Side-chain requirements of a minibinder against an ESAT-6-like protein

A binder for this site must cover a long, largely hydrophobic stretch of helices while accommodating the charged side chains along its borders. The target is an ESAT-6-like protein from Nocardiaceae, and the binder is a 63-residue miniprotein with three helices. All structures and binding effects described here come from computation, not from measurement.

Target sequence: MGGELQVEVDRLREASRFAADRATAIRTELKKLDDTIGKELLVDGWQGRAASAYDESWLEWKHGAETIIAALEESSVNLAETATRYESRDSTNRDAISGLTGLDLP

Starting binder sequence: DIEEFRKDLKKEHPEEFKKFKESGEKFDEILEEIEEDEDDPELPEELREKMKKIFEQIEELSQ

A model of the two together, with the target as the first chain:
Amino acid sequence: MGGELQVEVDRLREASRFAADRATAIRTELKKLDDTIGKELLVDGWQGRAASAYDESWLEWKHGAETIIAALEESSVNLAETATRYESRDSTNRDAISGLTGLDLP
Amino acid sequence: DIEEFRKDLKKEHPEEFKKFKESGEKFDEILEEIEEDEDDPELPEELREKMKKIFEQIEELSQ
């Protein structure tokens, strides 16, 4: 009755949704910041000493955030795929479990 | 199992979290220099608040 497999599927889907929600939230805020910085550098004309160092520092930080967002999105997909494999596991789920990206600890 | 997810995420991507933190510190330092020259300090403050939101969300992932 709602066995341990269904609990595990629910936990995997919860983590998948969490990862997707985090990626979306961070991407949305990053886009707002990117738009603000583009306006400040290109339109308001921040000049002189900060122009290239600011650009380089911002791009490096932005890339770091984008890498983390990508990791979240990848994890979300992998968790959802694992949950689906558990639901269809009546036949051969042992090998499929071992192929995960580290979210299923064994 | 969100707690396990956070641990695995940081374990899988330790350099990414480290670089993100380091570049954020450098970026904040550059904003401070701009504040010294600007006659409108609220402009850099707005950028800092937006950065802080992103930094906090990512930091929560890394525990």

In the starting model, binder Phe5 and Leu61 lie at one end of the site, against target Phe18 and Leu72. Binder Phe20, Phe27, Met51 and Ile54 surround target Trp61 in the middle, and binder Ile34 and Leu43 meet target Trp46 at the other end. Each mutant is built on and compared with the template, the best design so far, and its mutations are carried forward only if it ranks higher.

The mutant E46K ranks about level with the template. Binder Glu46, in helix 3, has no stable contact with the target, whereas the lysine forms a salt bridge with target Glu40. The charges are complementary, but an exposed ion pair competes with water, which may be why it yields no net gain.

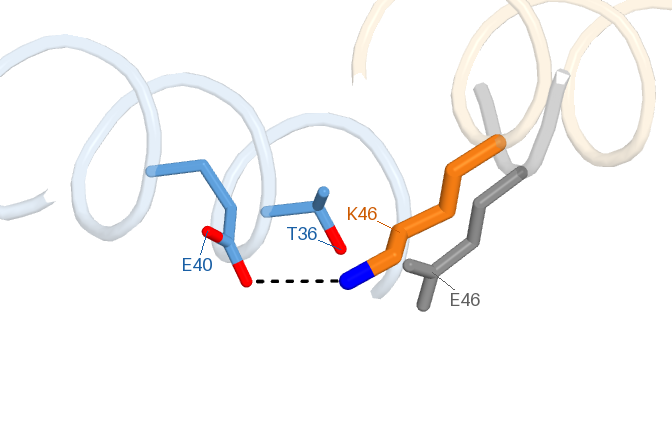
E46K beside target Thr36 and Glu40, with the old side chain in gray, the new one in orange and target residues in blue. The close-ups each come from a single predicted structure, whose polar contacts are dashed; the discussion ignores those that don't recur across predictions.

I58V is predicted to leave binding essentially unchanged. Binder Ile58, in helix 3, rests against target Ile26, Ala65 and Ile68, while valine, one carbon smaller, only grazes Ile26. New contacts elsewhere, including a backbone hydrogen bond between binder Phe20 and target Trp61, may offset the lost packing.

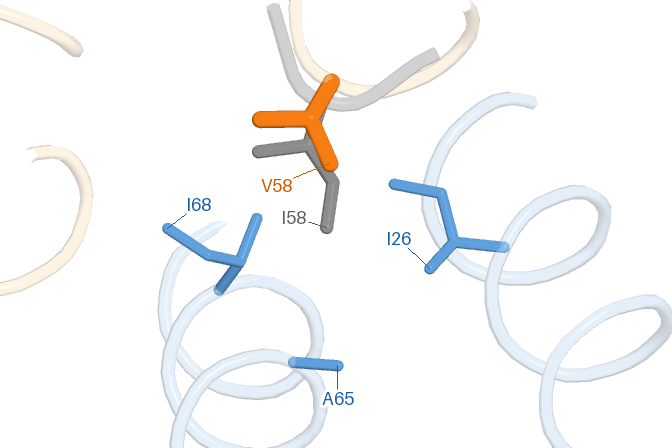
I58V among target Ile26, Ala65 and Ile68.

By the score, L47M is neither superior nor inferior. Binder Leu47, in helix 3, touches target Thr36, Ile37 and Trp46. Methionine keeps the first two and exchanges Trp46 for Leu33, Glu40 and Tyr54. A flexible nonpolar chain seems an adequate substitute here, although its wider reach brings no advantage.

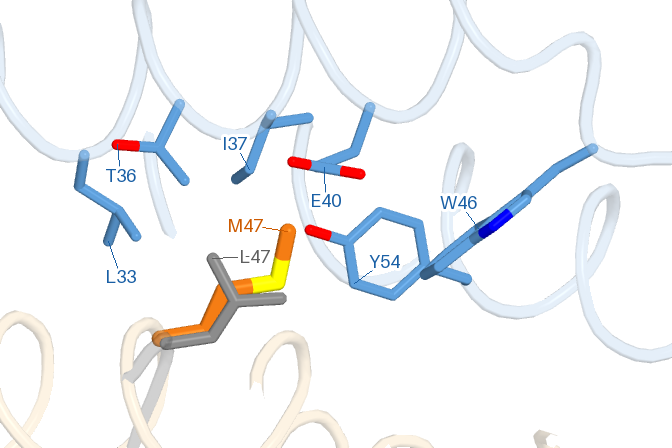
L47M with target Leu33, Thr36, Ile37, Glu40, Trp46 and Tyr54.

The double mutant G24L with L61V ranks far lower. In binder helix 2, Leu24 packs against target Trp61, which the glycine only brushed. In helix 3, binder Val61 keeps the leucine's partners, target Phe18, Arg22 and Leu72. Binder Glu60 gains a salt bridge to target Arg22, but binder Phe27 loses its backbone hydrogen bond with target Ser57, and binder Ile58 leaves target Ala65. Adding bulk in one place and removing it in another may reseat the helices, though neither mutation can be singled out.

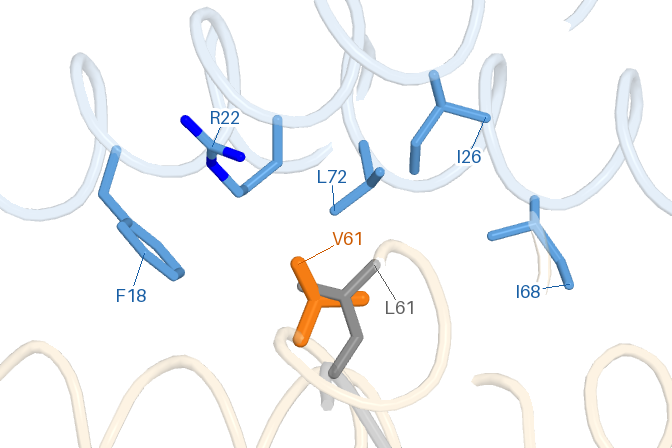
L61V with target Phe18, Arg22, Ile26, Ile68 and Leu72.

Together, E12K and E16I are predicted to diminish binding. Binder position 12, in helix 1, makes no lasting target contact with either charge. In helix 2, Ile16 retains the glutamate's contact with target Thr67 and adds Ile68. Meanwhile, binder Ile54 and Ile58 part from target Leu33 and Ala65, respectively. These losses along helix 3 may outweigh the local gain.

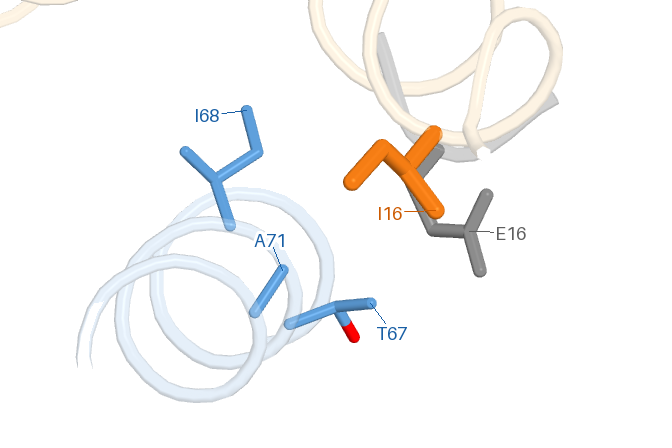
E16I near target Thr67, Ile68 and Ala71.

The mutant carrying D8Y and Q57V is expected to be a much weaker binder. Binder Asp8, in helix 1, has no regular partner on the target, but Gln57, in helix 3, hydrogen-bonds to target Arg22 and lies against Ile26. The mutant cannot be placed on the target with confidence. Valine's side chain cannot form that hydrogen bond, which is a plausible cause, but the new tyrosine may also contribute.

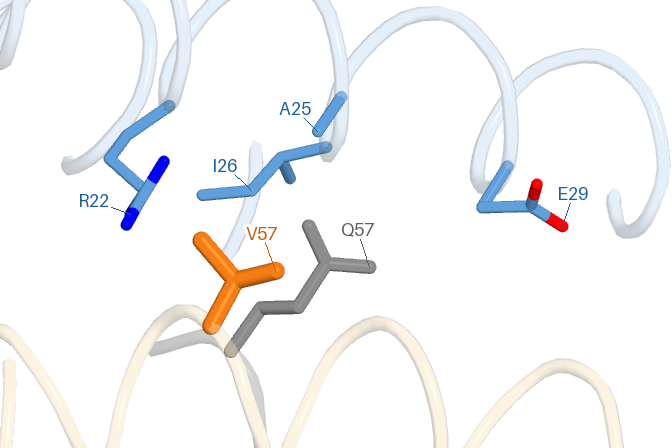
Q57V with target Arg22, Ala25, Ile26 and Glu29.

I34V leaves the ranking about where it was. Binder Ile34, late in helix 2, contacts target Trp46, Ala50 and Tyr54, of which valine retains only Trp46. Binder Leu47 now reaches target Tyr54, perhaps compensating for the shorter side chain.

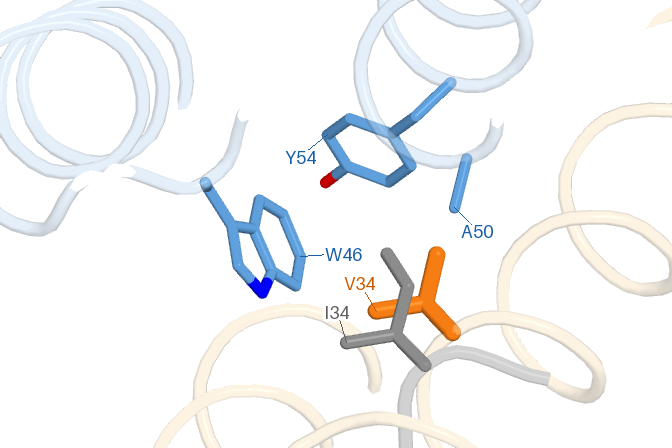
I34V beside target Trp46, Ala50 and Tyr54.

E38I is far inferior by the score. Binder Glu38 sits in the loop between helices 2 and 3 and only skims target Trp46, yet the mutant has no reliable binding geometry. So slight a contact does not explain the result. Glutamate may help to keep the loop solvated and suitably shaped, where a branched hydrophobic residue would not.

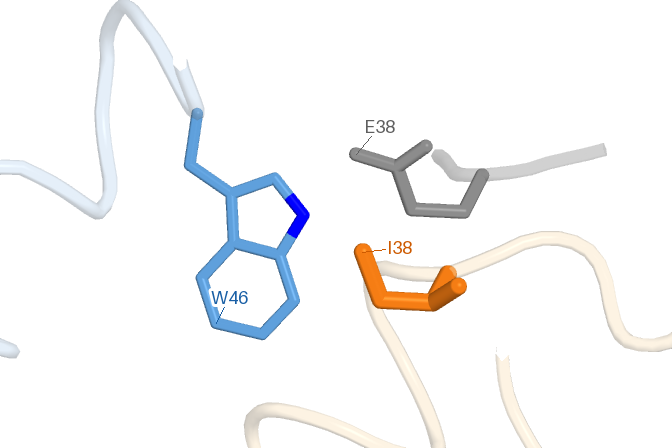
E38I near target Trp46, with the mutant laid onto the template's pose.

Combining E36L with E38A also ranks far lower. Binder Glu36, at the end of helix 2, has no persistent target contact, Glu38 has only its marginal one with target Trp46, and the mutant's placement is again uncertain. Both replacements of Glu38 accompany large losses, which suggests that the glutamate matters, although here E36L could share the responsibility.

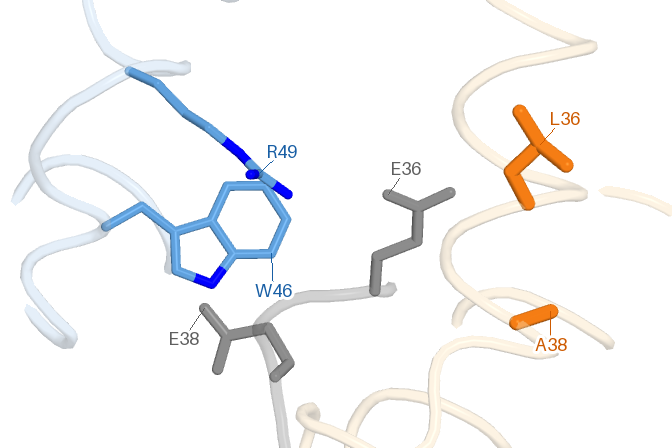
E38A and E36L near target Trp46 and Arg49, with the mutant laid onto the template's pose.

The K50L mutant is expected to bind about as well as the template. Binder Lys50, in helix 3, leans on target Leu33, and leucine keeps this contact while adding target Lys32. The hydrocarbon stem of lysine probably already supplies the packing that is useful here.

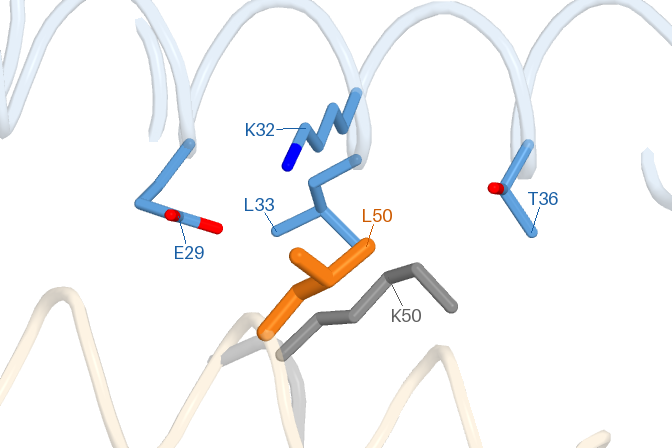
K50L with target Glu29, Lys32, Leu33 and Thr36.

D40L is predicted to boost binding. Binder Asp40, in the loop between helices 2 and 3, has no settled contact, whereas leucine packs against target Ala50. Nearby, binder Pro41 comes to rest on target Trp46. Binder Leu47 trades target Thr36 for Leu33, and binder Lys50 hydrogen-bonds to that threonine, while binder Asp1 stops packing against target Arg11. Leucine is much easier to remove from water than aspartate, so it probably lets the loop cover the nonpolar patch at target Trp46 and Ala50. This mutant becomes the template.

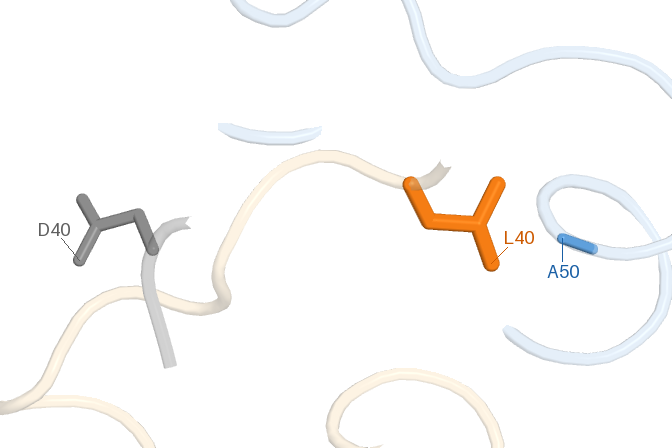
D40L beside target Ala50, with the old binder laid onto the new pose.

On this background, F17M with P44Y ranks far lower. In the template, binder Phe17 in helix 2 meets target Ile68, and binder Pro44 in the loop meets target Glu40. No dependable arrangement emerges for the mutant. Losing the aromatic ring could loosen the packing, and losing proline's backbone restraint could unsettle the loop, but the two effects cannot be separated.

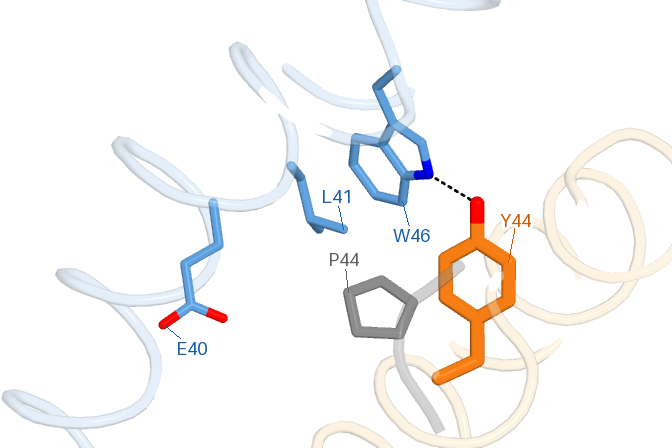
P44Y near target Glu40, Leu41 and Trp46.

F17Y paired with L43M is predicted to diminish binding sharply. The original binder residues, Phe17 and the loop's Leu43, contact target Ile68 and Trp46, respectively, and the mutant complex is too uncertain to assign new contacts. Tyrosine adds a hydroxyl that is costly to bury, and methionine is more flexible than leucine. Both mutants lacking Phe17 fare badly, but each also alters the loop, so a need for phenylalanine remains an inference.

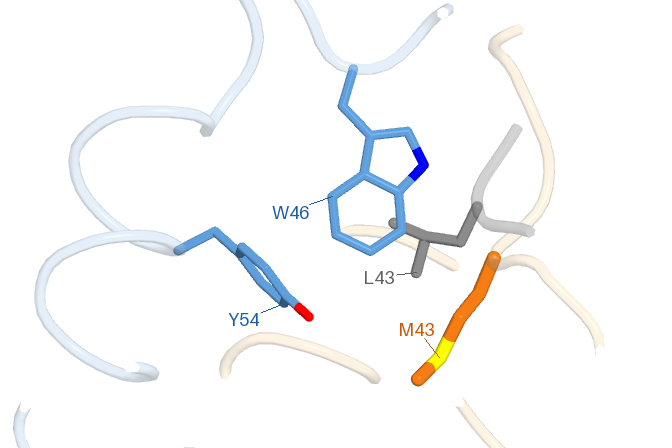
L43M beside target Trp46 and Tyr54.

A much weaker binder is expected from F5W with L31F. In binder helix 1, Trp5 keeps the phenylalanine's contacts with target Phe18, Ala19, Leu72, Ser75 and Leu79, adding Ala15 and a hydrogen bond to Ser75. In helix 2, Phe31 touches target Tyr54, as leucine did. Binder Pro44 and Leu47 gain contacts, but binder Phe27, Ile30 and Ile34 lose target Trp61, Ala53 and Tyr54, respectively. One or both of the larger side chains may be displacing helix 2.

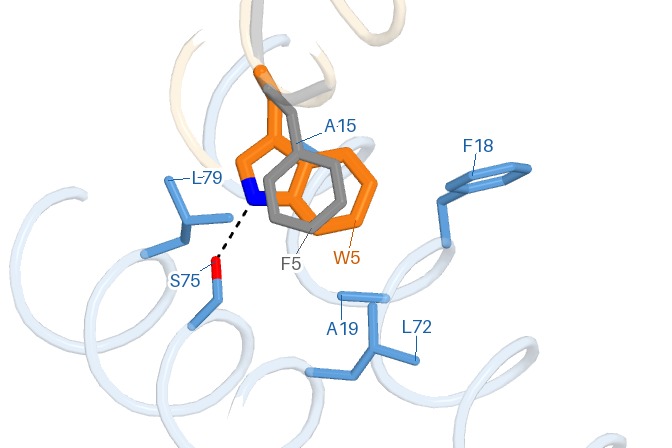
F5W among target Ala15, Phe18, Ala19, Leu72, Ser75 and Leu79.

I54F ranks far lower than the template. Binder Ile54, in helix 3, nestles among target Glu29, Leu30, Leu33 and Trp61, and with phenylalanine the binder finds no well-defined position. The space probably suits the size and shape of isoleucine and cannot take a broad, rigid ring.

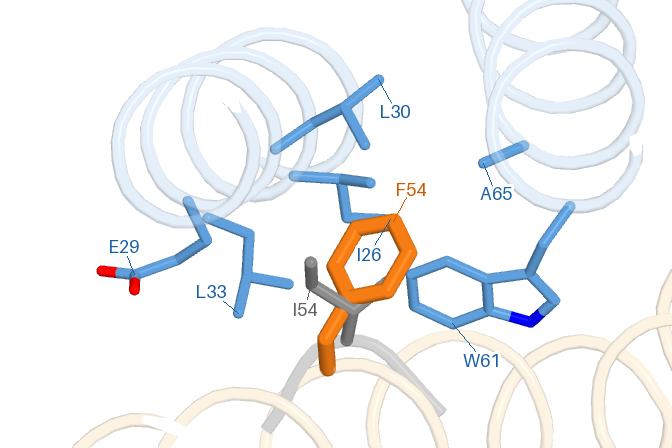
I54F with target Ile26, Glu29, Leu30, Leu33, Trp61 and Ala65.

The combination of L31F and I54T is likewise far inferior by the score. It alters the packing of binder Leu31 against target Tyr54 and puts a smaller, polar residue in the mostly hydrophobic seat of binder Ile54. The resulting complex cannot be modelled reliably. A preference for isoleucine would fit both substitutions at position 54, but L31F also appears in two mutants with large losses, so the cause is ambiguous.

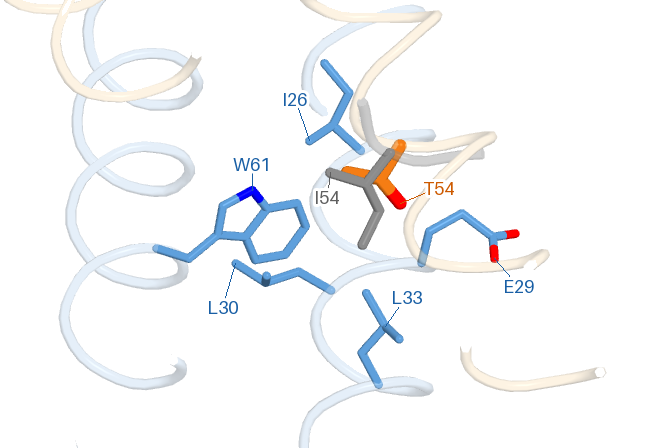
I54T with target Ile26, Glu29, Leu30, Leu33 and Trp61.

L47E is expected to give a weaker binder. In the current template, binder Leu47 lies against target Leu33 and Ile37, and glutamate keeps both while adding Thr36. Binder Leu43 gains target Ile37, but binder Phe27 and Ile30 lose target Trp61 and Ala53, and the hydrogen bond from binder Lys50 to target Thr36 disappears. Since methionine is tolerated here on the earlier template, the likely penalty is a carboxylate pressed against nonpolar side chains.

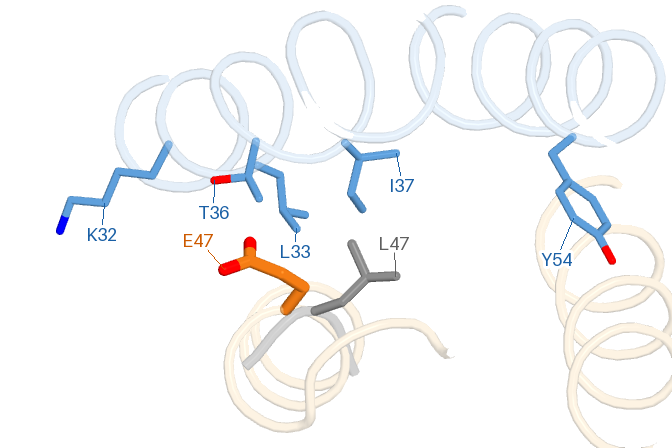
L47E with target Lys32, Leu33, Thr36, Ile37 and Tyr54.

D1S with M51F ranks higher. At the binder's amino terminus, Asp1 makes a backbone-to-backbone hydrogen bond with target Arg11, which serine scarcely reaches. In helix 3, Met51 touches target Leu33 and Trp61, whereas Phe51 packs against Trp61 alone. Binder Phe27 exchanges target Trp61 for Ile37, binder Pro41 gains target Val43 and Gly45, and binder Lys50 loses its hydrogen bond to target Thr36. Aromatic packing against the tryptophan is a reasonable explanation, but neither mutation is tested alone. Both are carried forward.

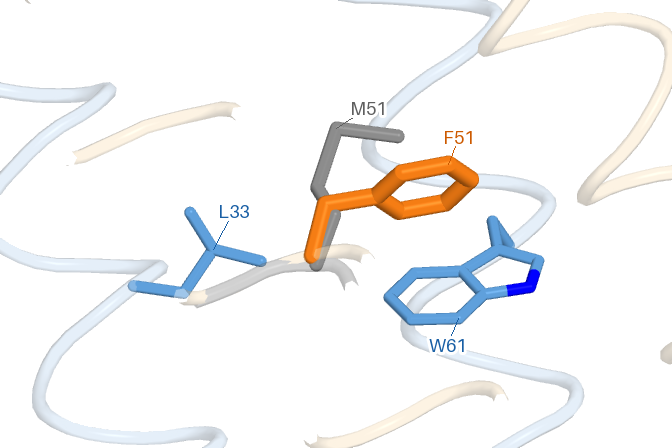
M51F beside target Leu33 and Trp61.

The best design overall therefore carries D1S, D40L and M51F. It ranks far higher than the starting binder, and its interface is predicted with confidence.

Final binder sequence: SIEEFRKDLKKEHPEEFKKFKESGEKFDEILEEIEEDEDLPELPEELREKFKKIFEQIEELSQ

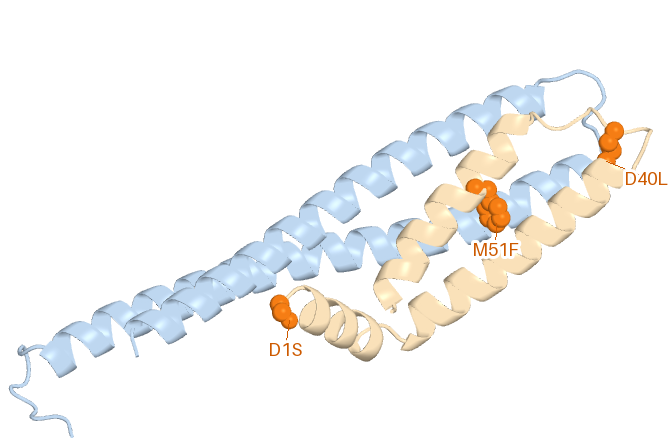
The final complex, with the target in pale blue, the binder in pale orange and the side chains changed by D1S, D40L and M51F as orange spheres.

For this target, the predictions favor closely fitted hydrophobic side chains along the whole site. Binder Phe5 and Leu61 cover target Phe18 and Leu72, and binder Phe17 meets target Ile68. In the middle, binder Phe20, Phe51, Ile54 and Phe55 enclose target Trp61, while binder Phe27 lies against target Ile37, Tyr54 and Trp58. At the other end, binder Leu40, Pro41 and Leu43 cover the patch around target Trp46, with leucine at position 40 the one gain traced to a single mutation. Polar residues serve the borders, where binder Lys26 and Lys53 pair with target Glu60 and Glu29, and binder Gln57 hydrogen-bonds to target Arg22.

Within the binder, the predictions favor keeping isoleucine at 54, glutamate at 38 and a nonpolar chain at 47, and they tolerate valine at 34 or 58, lysine at 46 and leucine at 50. They disfavor a phenyl ring at 54, a hydrophobic replacement at 38 and a negative charge at 47. On the less direct evidence of paired mutations, they also discourage enlarging positions 5, 24 and 31, shortening Leu61, or replacing Phe17, Leu43, Pro44 and Gln57.